Side-chain swaps in an antibody Fv modelled against a bacteriocin immunity protein

The target was a bacteriocin immunity protein from Companilactobacillus, possibly a single domain of it. Its site was a helical surface with both polar and hydrophobic side chains.

Target sequence: MKKEAKLDLINNLLNELNSTLDNKDAKNFVFIAYSVINKPEKISMRVKEIPDALDELDRNFIALSQNDYHFSDESMKVYRQLRKLALSKFGHGWGGLIAAKLW

Starting Fv: VH: EVQLVESGGGLVQPGGSLRLSCAASEFTFSSYLMSWVRQAPGKGLEWVSVITTSGSTKYADSVKGRFTISRDNSKNTLYLQMNSLRAEDTGVYYCARQFFGRLDYWGQGTLVTVSS VL: DIQMTQSPSSLSASVGDRVTITCQASQDVIRFLNWYQQKPGKAPKLLIFDATSLQTGVPSRFSASGSGTDFTFTISSLQPEDIATYYCHQGYSTPSTFGQGTRLEIK

The two are predicted to dock like this:
């Protein structure tokens, strides 16, 4: 998958994830991840931001879950797609333990 | 440039049905959330419905149970099935592309008139 | 539901004037606040998103500020082509909601 197509897919999954959330902090964390990824002007640099941005999103979602926020089935489905794409394309494994907590 | 073209508006009696279409081009339709927004004559904008890329839907309370949003990604087309139409449903219906809560591209609109 | 209250409902100003429109959300919408321009007989056009960001192709005389619940839209030097109705819109939660609109006229 070309870098541009992958970036588009990530951004659209973040868009969909944002639309499924009903918690202010969760929506803000998704917006921050989107903003960090798309801050560089060059697409090649944007793609490089994806791993760290999604790792921070994982951390923040775990913290919300630990503070009694319950993610809907729809949100979890979209987030699973996003995580699977991120893990398969960046050569670095994300913490499998963190992912298991969200599921 | 993104293009959205609505069709299917017209005159219909109260209690009737109508199906609106929105033909999309110049973007990857299947990758975007899509919305319908309406505007009664001389009035402001009212969000009606949204559909996600996976087909999940949400509706304004005023249309729940009567309107159904759908999409056919193979045809790049968004639909709004309107049943049990009322006079207060009269207005211009716009389709719009949705991204992080904003409606960044709009069609020209199609007029729906519900009148005896 | 989140109510959006615009002020004023209508406004008349001269070419070259600074125009300010305010929008208040009944709940915190963070930065999910958008501004649209609708000219007579036309579809709305997105001008500003994420509270302060200009959409591509929008003239720099348009600007906006705010976060949370209180938002301001400004035209720094009014032009004849700016005759329109302006709407704020929250995209934070469903149902997304619009202000009632501000009709802007040239004296």
């Amino acid at each position: 998958m070309k870098k541009e197509a992958k970036l588009d897919l990530i951004n659209n999954l973040l868009n969909e994830l944002n639309s499924t959330l009903d918690n202010k902090d969760a929506k803000n964390f998704v917006f921050i991840a989107y903003s960090v990824i798309n801050k560089p002007e060059k697409i090649s640099m944007r793609v490089k931001e994806i791993p760290d941005a999604l790792d921070e999103l994982d951390r923040n979602f775990i913290a919300l879950s630990q503070n009694d926020y319950h993610f809907s089935d729809e949100s979890m489905k979209v987030y699973r797609q996003l995580r699977k794409l991120a893990l398969s394309k960046f050569g670095h494994g994300w913490g499998g333990l963190i992912a298991a907590k969200l599921w | 440039e993104v293009q959205l073209v609505e069709s299917g508006g017209g005159l219909v009696q109260p209690g009737g049905s109508l199906r609106l279409s929105c033909a999309a081009s110049e973007f990857t339709f299947s990758s975007y959330l899509m919305s319908w927004v309406r505007q009664a004559p001389g009035k402001g904008l009212e969000w009606v419905s949204v559909i996600t890329t996976s087909g999940s839907t949400k509706y304004a309370d005023s249309v729940k149970g009567r309107f159904t949003i759908s999409r056919d990604n193979s045809k790049n087309t968004l639909y709004l099935q309107m049943n049990s139409l009322r006079a207060e449903d009269t207005g211009v219906y716009y389709c719009a592309r949705q991204f992080f809560g904003r409606l960044d591209y709009w069609g020209q609109g199609t007029l729906v008139t519900v009148s005896s | 539901d989140i109510q959006m209250t615009q002020s004023p409902s209508s406004l008349s100003a001269s070419v070259g004037d600074r125009v300010t429109i305010t929008c208040q959300a009944s709940q915190d919408v963070i930065r999910f606040l958008n501004w649209y321009q609708q000219k007579p007989g036309k579809a709305p056009k997105l001008l500003i998103f994420d509270a302060t960001s200009l959409q591509t192709g929008v003239p720099s005389r348009f600007s906006a500020s705010g976060s949370g619940t209180d938002f301001t839209f400004t035209i720094s030097s009014l032009q004849p082509e700016d005759i329109a109705t302006y709407y704020c819109h929250q995209g934070y939660s469903t149902p997304s909601t619009f202000g009632q609109g501000t009709r802007l006229e040239i004296k």

Residues were numbered sequentially along each chain, not by an antibody scheme, and those without a chain label belong to the target. All structures and binding changes came from computation, and none was measured in the laboratory.

At the start, the heavy chain's first two binding loops lay against Asn12 and Glu16, and its third covered Asn15 and a hydrophobic patch of Leu14, Val30, Phe31 and Tyr34. The light chain met Lys24, Lys27, Asn28 and Phe31. Each step was built on the best design so far, the incumbent, and compared with it.

The first step swapped light-chain isoleucine 30 to leucine. Of the two designs, the better predicted binder was the variant, which became the incumbent. Leucine kept the packing on Lys24 but not on Asn28, and light-chain Tyr92 lost its hydrogen bond to the Lys24 backbone. These contacts did not explain the gain.

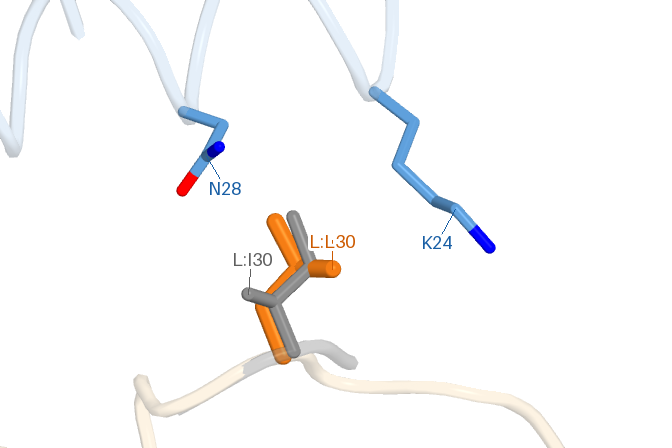
Light-chain isoleucine 30 to leucine beside Lys24 and Asn28, with the old side chain gray, the new one orange and target residues blue. Here and below, any dashes link polar atoms that lie close in one sampled model; the text counts only contacts that most of the models share.

Step 2 swapped heavy-chain leucine 33 to tyrosine, which lowered predicted binding. Leucine had packed on Glu16, whereas tyrosine hydrogen-bonded to Ser19. Despite gains elsewhere, heavy-chain Ser31 and Tyr32 lost their packing on Asn12, and heavy-chain Ser54 its bond to Glu16, suggesting that the ring displaced its neighbors.

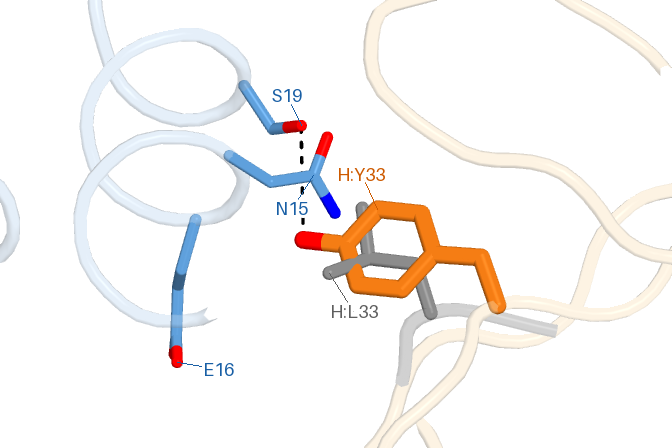
Heavy-chain leucine 33 to tyrosine, with Asn15, Glu16 and Ser19.

Step 3 combined heavy-chain serine 31 to glutamate with light-chain aspartate 50 to serine. Modelled association was disfavored relative to the incumbent. The glutamate added a hydrogen bond to Asn12 and the serine still packed on Phe31, but light-chain Asp28 stopped packing on Lys24. Neither swap could be singled out.

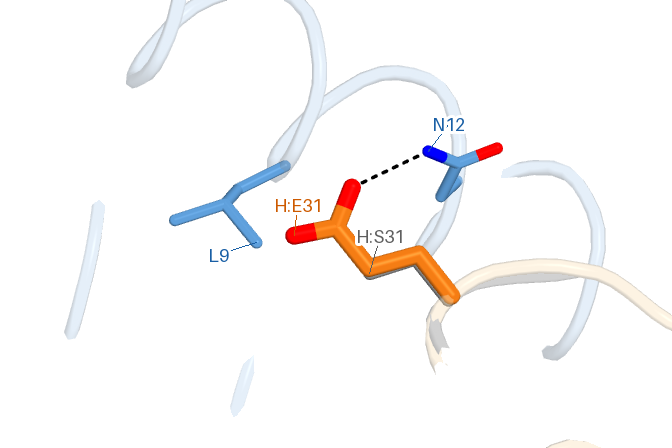
Heavy-chain serine 31 to glutamate, with Leu9 and Asn12.

Step 4 changed heavy-chain leucine 33 to threonine and threonine 53 to arginine. The predicted verdict was neutral, and the incumbent stayed. Arginine formed a salt bridge with Glu16 and a hydrogen bond to Gln81, and heavy-chain Thr52 gained a bond to Glu16. The smaller residue 33 left Glu16 and only grazed Asn15, so gains and losses may have cancelled.

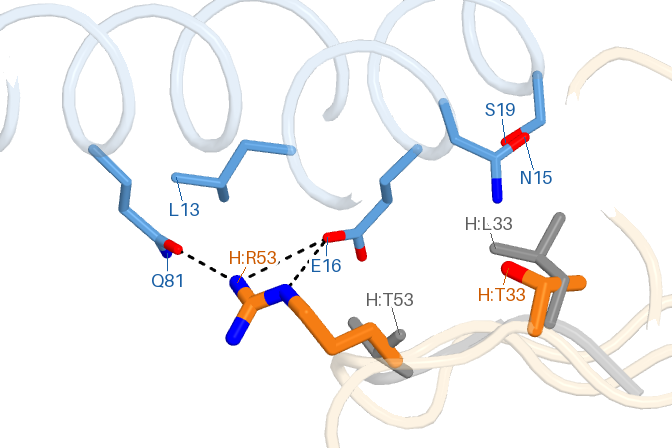
Heavy-chain threonine 53 to arginine and leucine 33 to threonine, with Asn15, Glu16, Ser19 and Gln81.

Step 5 paired heavy-chain phenylalanine 100 to leucine with light-chain aspartate 28 to leucine. Modelling suggested a large loss of affinity, and gave no reliable pose. The phenylalanine had lain against the hydrophobic patch, Asn15 and Asn18, and the aspartate had formed a salt bridge with Lys24. The ring and the charge were removed together, confounding their effects.

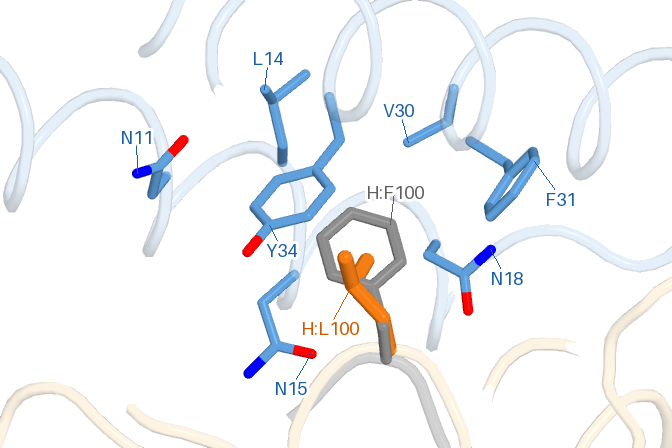
Heavy-chain phenylalanine 100 to leucine, with Leu14, Asn15, Val30, Phe31 and Tyr34.

Step 6 swapped heavy-chain serine 31 to leucine and phenylalanine 100 to tyrosine. Of the two designs, the incumbent was by far the better predicted binder. Leucine still packed on Asn12. Tyrosine kept the hydrophobic patch but lost Asn18, and heavy-chain Gln98 lost its backbone hydrogen bond to Asn15, hinting that the loop had shifted.

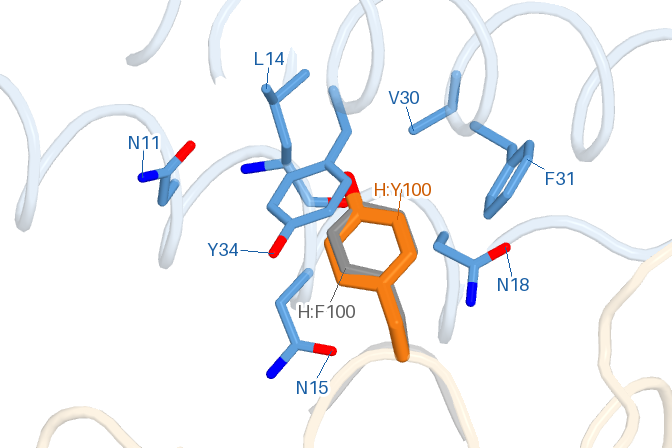
Heavy-chain phenylalanine 100 to tyrosine, with Leu14, Asn15, Asn18, Val30, Phe31 and Tyr34.

Step 7 swapped heavy-chain phenylalanine 100 to valine alone. This sharply lowered predicted binding, and the Fv could not be placed with confidence. A short, branched side chain presumably could not span the surface from Leu14 to Tyr34 that the ring had covered.

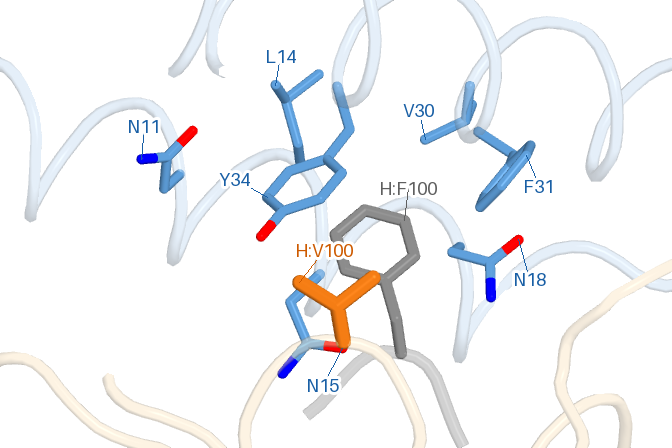
Heavy-chain phenylalanine 100 to valine, with Leu14, Val30, Phe31 and Tyr34.

For the step 8 variant, carrying heavy-chain arginine 102 to valine and light-chain leucine 30 to tryptophan, modelled association was strongly disfavored. No dependable pose emerged. The arginine had only brushed Tyr34, while the leucine had packed on Lys24. Crowding by tryptophan and a disturbed heavy-chain loop were both possible causes.

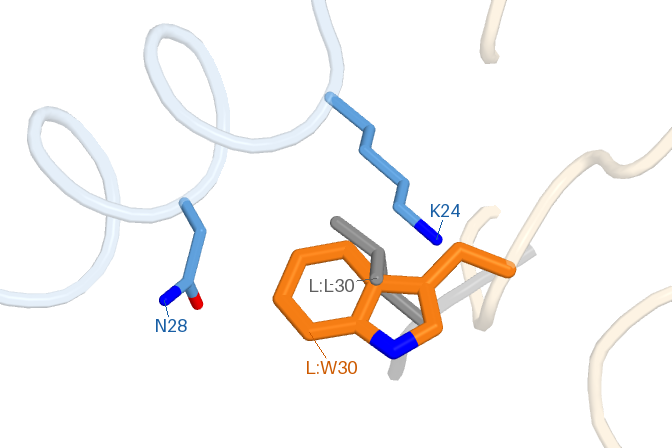
Light-chain leucine 30 to tryptophan, with Lys24 and Asn28.

Step 9 changed light-chain phenylalanine 32 to tyrosine. The computed verdict was neutral, leaving the incumbent in place. The ring still packed on Asn18 and Phe31, and tyrosine added hydrogen bonds to Asn18 and the Lys27 backbone. Such bonds often merely replace bonds to water, which could explain the lack of benefit.

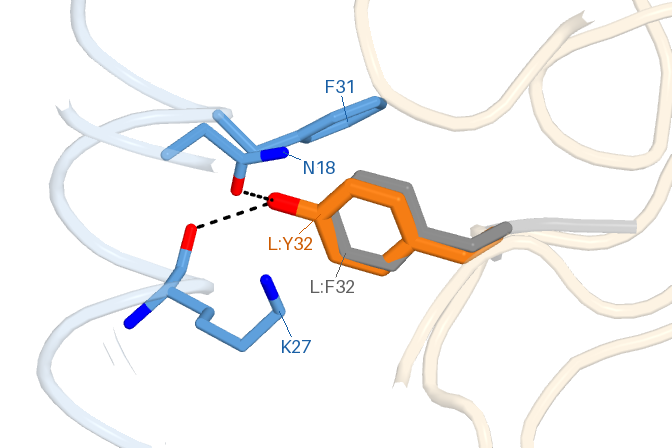
Light-chain phenylalanine 32 to tyrosine, with Asn18, Lys27 and Phe31.

Step 10 joined heavy-chain threonine 53 to isoleucine with light-chain tyrosine 92 to leucine. Modelling suggested a gain in affinity, and both swaps were carried forward. Threonine had bonded to Glu16; isoleucine did so through its backbone and extended the packing to Asn12. Leucine gave up a backbone bond to Lys27 but packed on Lys24 as well as Lys27. Although some packing was lost elsewhere, nonpolar contact with the lysines' hydrocarbon stems or with Asn12 may have helped.

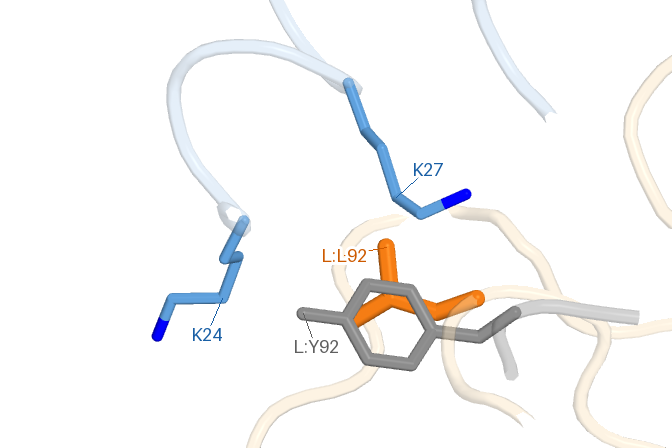
Light-chain tyrosine 92 to leucine, with Lys24 and Lys27.

Step 11 swapped heavy-chain phenylalanine 100 to tyrosine and returned light-chain leucine 30 to isoleucine. The better predicted binder, by a wide margin, was the incumbent. The variant had no trustworthy pose to compare with the earlier packing on the hydrophobic patch, Lys24 and Asn28. Isoleucine had been compatible with the starting pose, which cast more suspicion on the tyrosine.

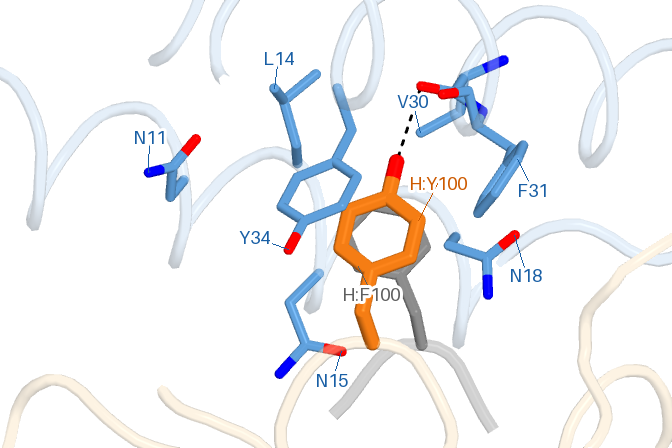
Heavy-chain phenylalanine 100 to tyrosine, with Leu14, Asn15, Val30, Phe31 and Tyr34.

Step 12 swapped heavy-chain tyrosine 32 to lysine and leucine 33 to isoleucine. The pair raised predicted binding and entered the incumbent. Leucine had by then only skimmed Asn15, Glu16 and Ser19, whereas isoleucine packed on Asn15. Lysine, like tyrosine, made scant contact with Asn12, but it also approached Asp8. Closer packing or charge attraction could have contributed.

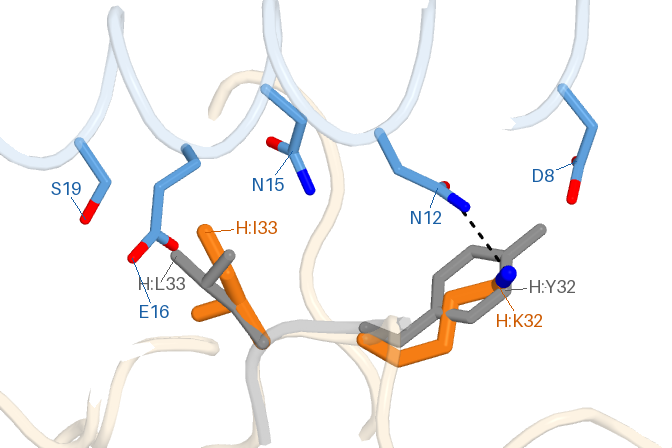
Heavy-chain leucine 33 to isoleucine and tyrosine 32 to lysine, with Asp8, Asn12, Asn15 and Glu16.

With heavy-chain threonine 52 to tyrosine, in step 13, modelled association was disfavored relative to the incumbent. Threonine had packed on Glu16 and hydrogen-bonded to it, while tyrosine packed on Ser19 instead. The longer side chain probably could not bring its hydroxyl to the carboxylate.

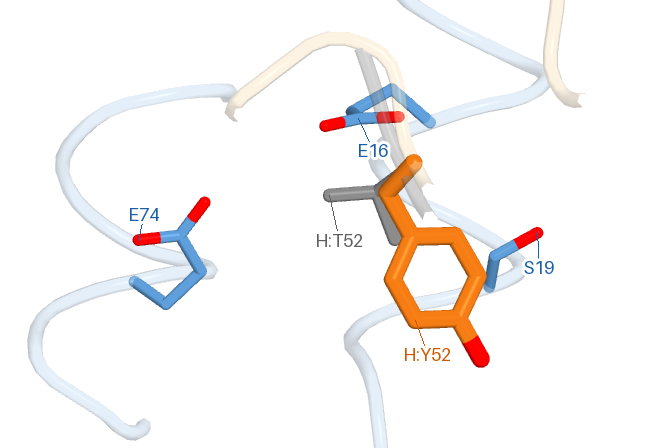
Heavy-chain threonine 52 to tyrosine, with Glu16, Ser19 and Glu74.

Step 14 changed heavy-chain isoleucine 33 to phenylalanine and phenylalanine 99 to aspartate. The predicted verdict was strongly destabilizing for binding. The new ring spread over Asn15, Glu16 and Ser19, while aspartate traded packing on Asn11, Asn15 and Tyr34 for hydrogen bonds to Asn15 and Tyr34. Heavy-chain Thr52, Ser56 and Gln98 lost their bonds to Glu16, Glu74 and Asn15, respectively. Crowding at position 33 or charge at position 99 could have been responsible.

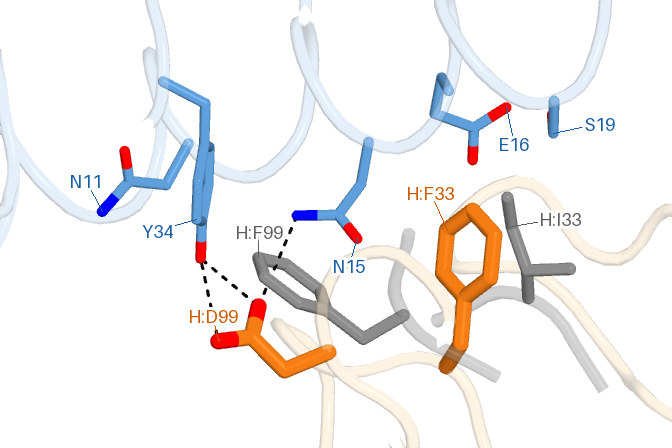
Heavy-chain isoleucine 33 to phenylalanine and phenylalanine 99 to aspartate, with Asn11, Asn15, Glu16, Ser19 and Tyr34.

Step 15 combined heavy-chain serine 31 to aspartate with glycine 101 to leucine. Modelling suggested that the Fv lost much of its affinity. Aspartate kept the bond to Asn12 and added packing. Leucine, like glycine, hardly reached the target, and light-chain Leu30 lost its packing on Lys24. The contacts explained little, though the loop may have needed glycine's flexibility.

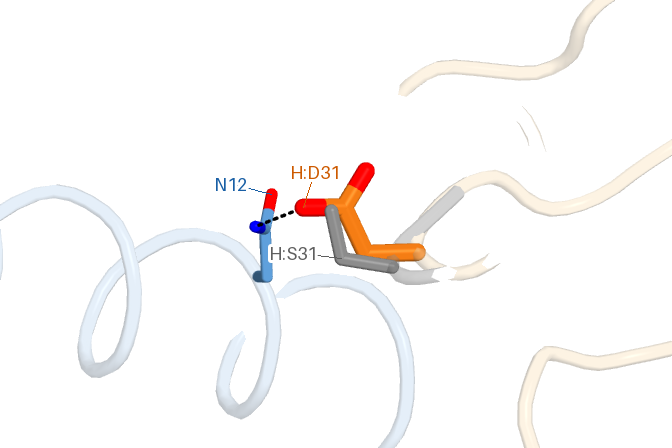
Heavy-chain serine 31 to aspartate, with Asn12.

Step 16 returned heavy-chain lysine 32 to tyrosine and swapped light-chain phenylalanine 32 to tryptophan. Of the two designs, the incumbent was much the better predicted binder. Tyrosine packed on Asn12, and tryptophan added Asn18 and Lys27 to the contact with Phe31. However, light-chain Asp28 exchanged its salt bridge with Lys24 for a backbone hydrogen bond, and the positive charge near Asp8 was gone. The cause remained unresolved.

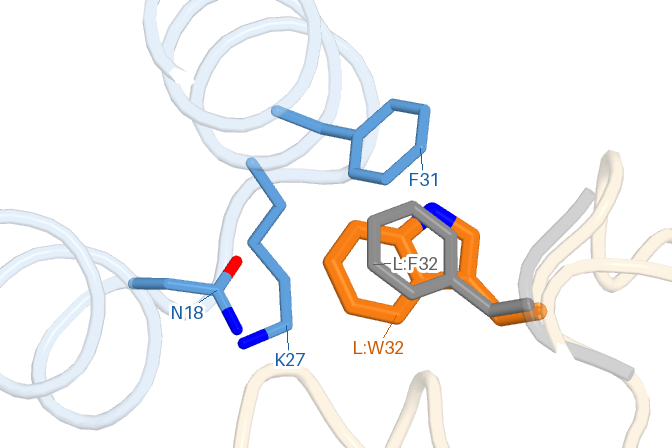
Light-chain phenylalanine 32 to tryptophan, with Asn18, Lys27 and Phe31.

Step 17 swapped light-chain aspartate 28 to alanine, which kept predicted binding steady and was not retained. The salt bridge with Lys24 gave way to marginal contact. That bridge therefore appeared dispensable, and its loss was unlikely by itself to explain steps 5 and 16.

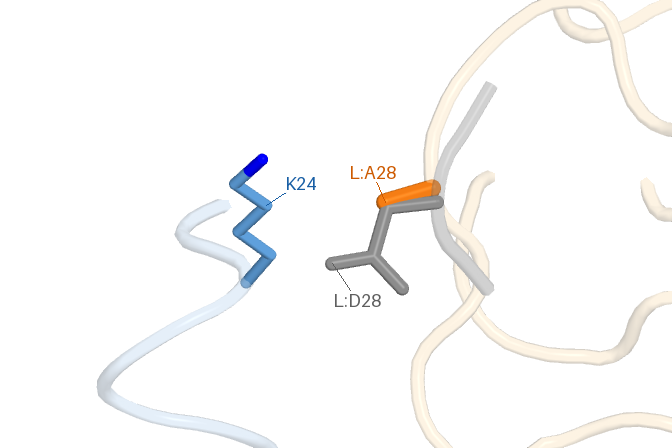
Light-chain aspartate 28 to alanine, with Lys24.

For the step 18 variant, carrying only heavy-chain phenylalanine 100 to tyrosine, modelled association was strongly disfavored. Tyrosine gained a hydrogen bond to the Leu14 backbone but stopped packing on Phe31. Together with steps 6 and 11, this suggested that the largely nonpolar site had little room for a hydroxyl.

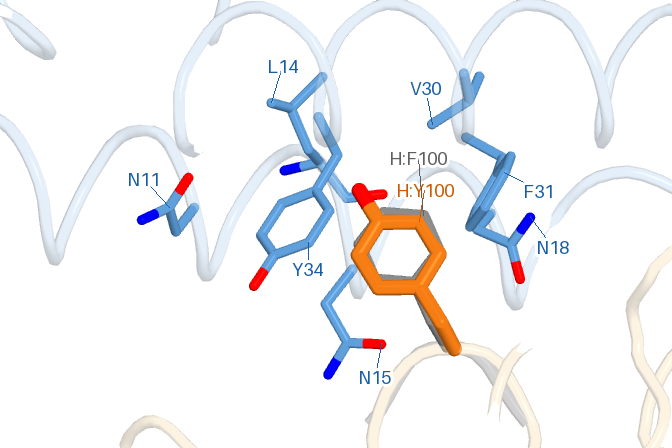
Heavy-chain phenylalanine 100 to tyrosine, with Leu14, Asn15, Val30, Phe31 and Tyr34.

The best design was the step 12 variant, with heavy-chain Lys32, Ile33 and Ile53 and light-chain Leu30 and Leu92. It was predicted to bind far better than the starting Fv, and its interface was modelled with confidence.

Final Fv: VH: EVQLVESGGGLVQPGGSLRLSCAASEFTFSSKIMSWVRQAPGKGLEWVSVITISGSTKYADSVKGRFTISRDNSKNTLYLQMNSLRAEDTGVYYCARQFFGRLDYWGQGTLVTVSS VL: DIQMTQSPSSLSASVGDRVTITCQASQDVLRFLNWYQQKPGKAPKLLIFDATSLQTGVPSRFSASGSGTDFTFTISSLQPEDIATYYCHQGLSTPSTFGQGTRLEIK

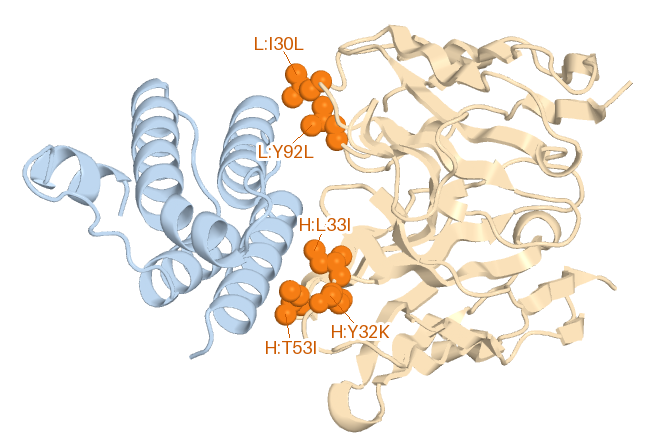
The final complex, with the target pale blue, the Fv pale orange and side chains that differ from the start as orange spheres.

The predictions favored, above all, phenylalanine at heavy-chain position 100, against Leu14, Val30, Phe31 and Tyr34, with its backbone bonded to Asn15. Heavy-chain Phe99 packed beside it on Asn11, Asn15 and Tyr34. Glu16 appeared to want small hydroxyl side chains, supplied by heavy-chain Thr52 and Ser54, while heavy-chain Ser31 and Ser56 bonded to Asn12 and Glu74. Around this core, the models preferred medium-sized aliphatic residues: isoleucine at heavy-chain 33 and 53, and leucine at light-chain 30 and 92, near Lys24. Of these, only light-chain Leu30 was tested alone, and heavy-chain Lys32 likewise shared its credit. Light-chain position 32 accepted phenylalanine or tyrosine against Phe31, and light-chain position 28 needed no charge.

The predictions argued against shrinking heavy-chain Phe100 or giving it a hydroxyl, and against tyrosine at heavy-chain 33 or 52. On weaker evidence from paired swaps, they also disfavored tryptophan at light-chain 30 or 32, acidic residues at heavy-chain 31 or 99, and replacement of heavy-chain Gly101 or Arg102. Added hydrogen bonds and salt bridges did not reliably improve predicted binding.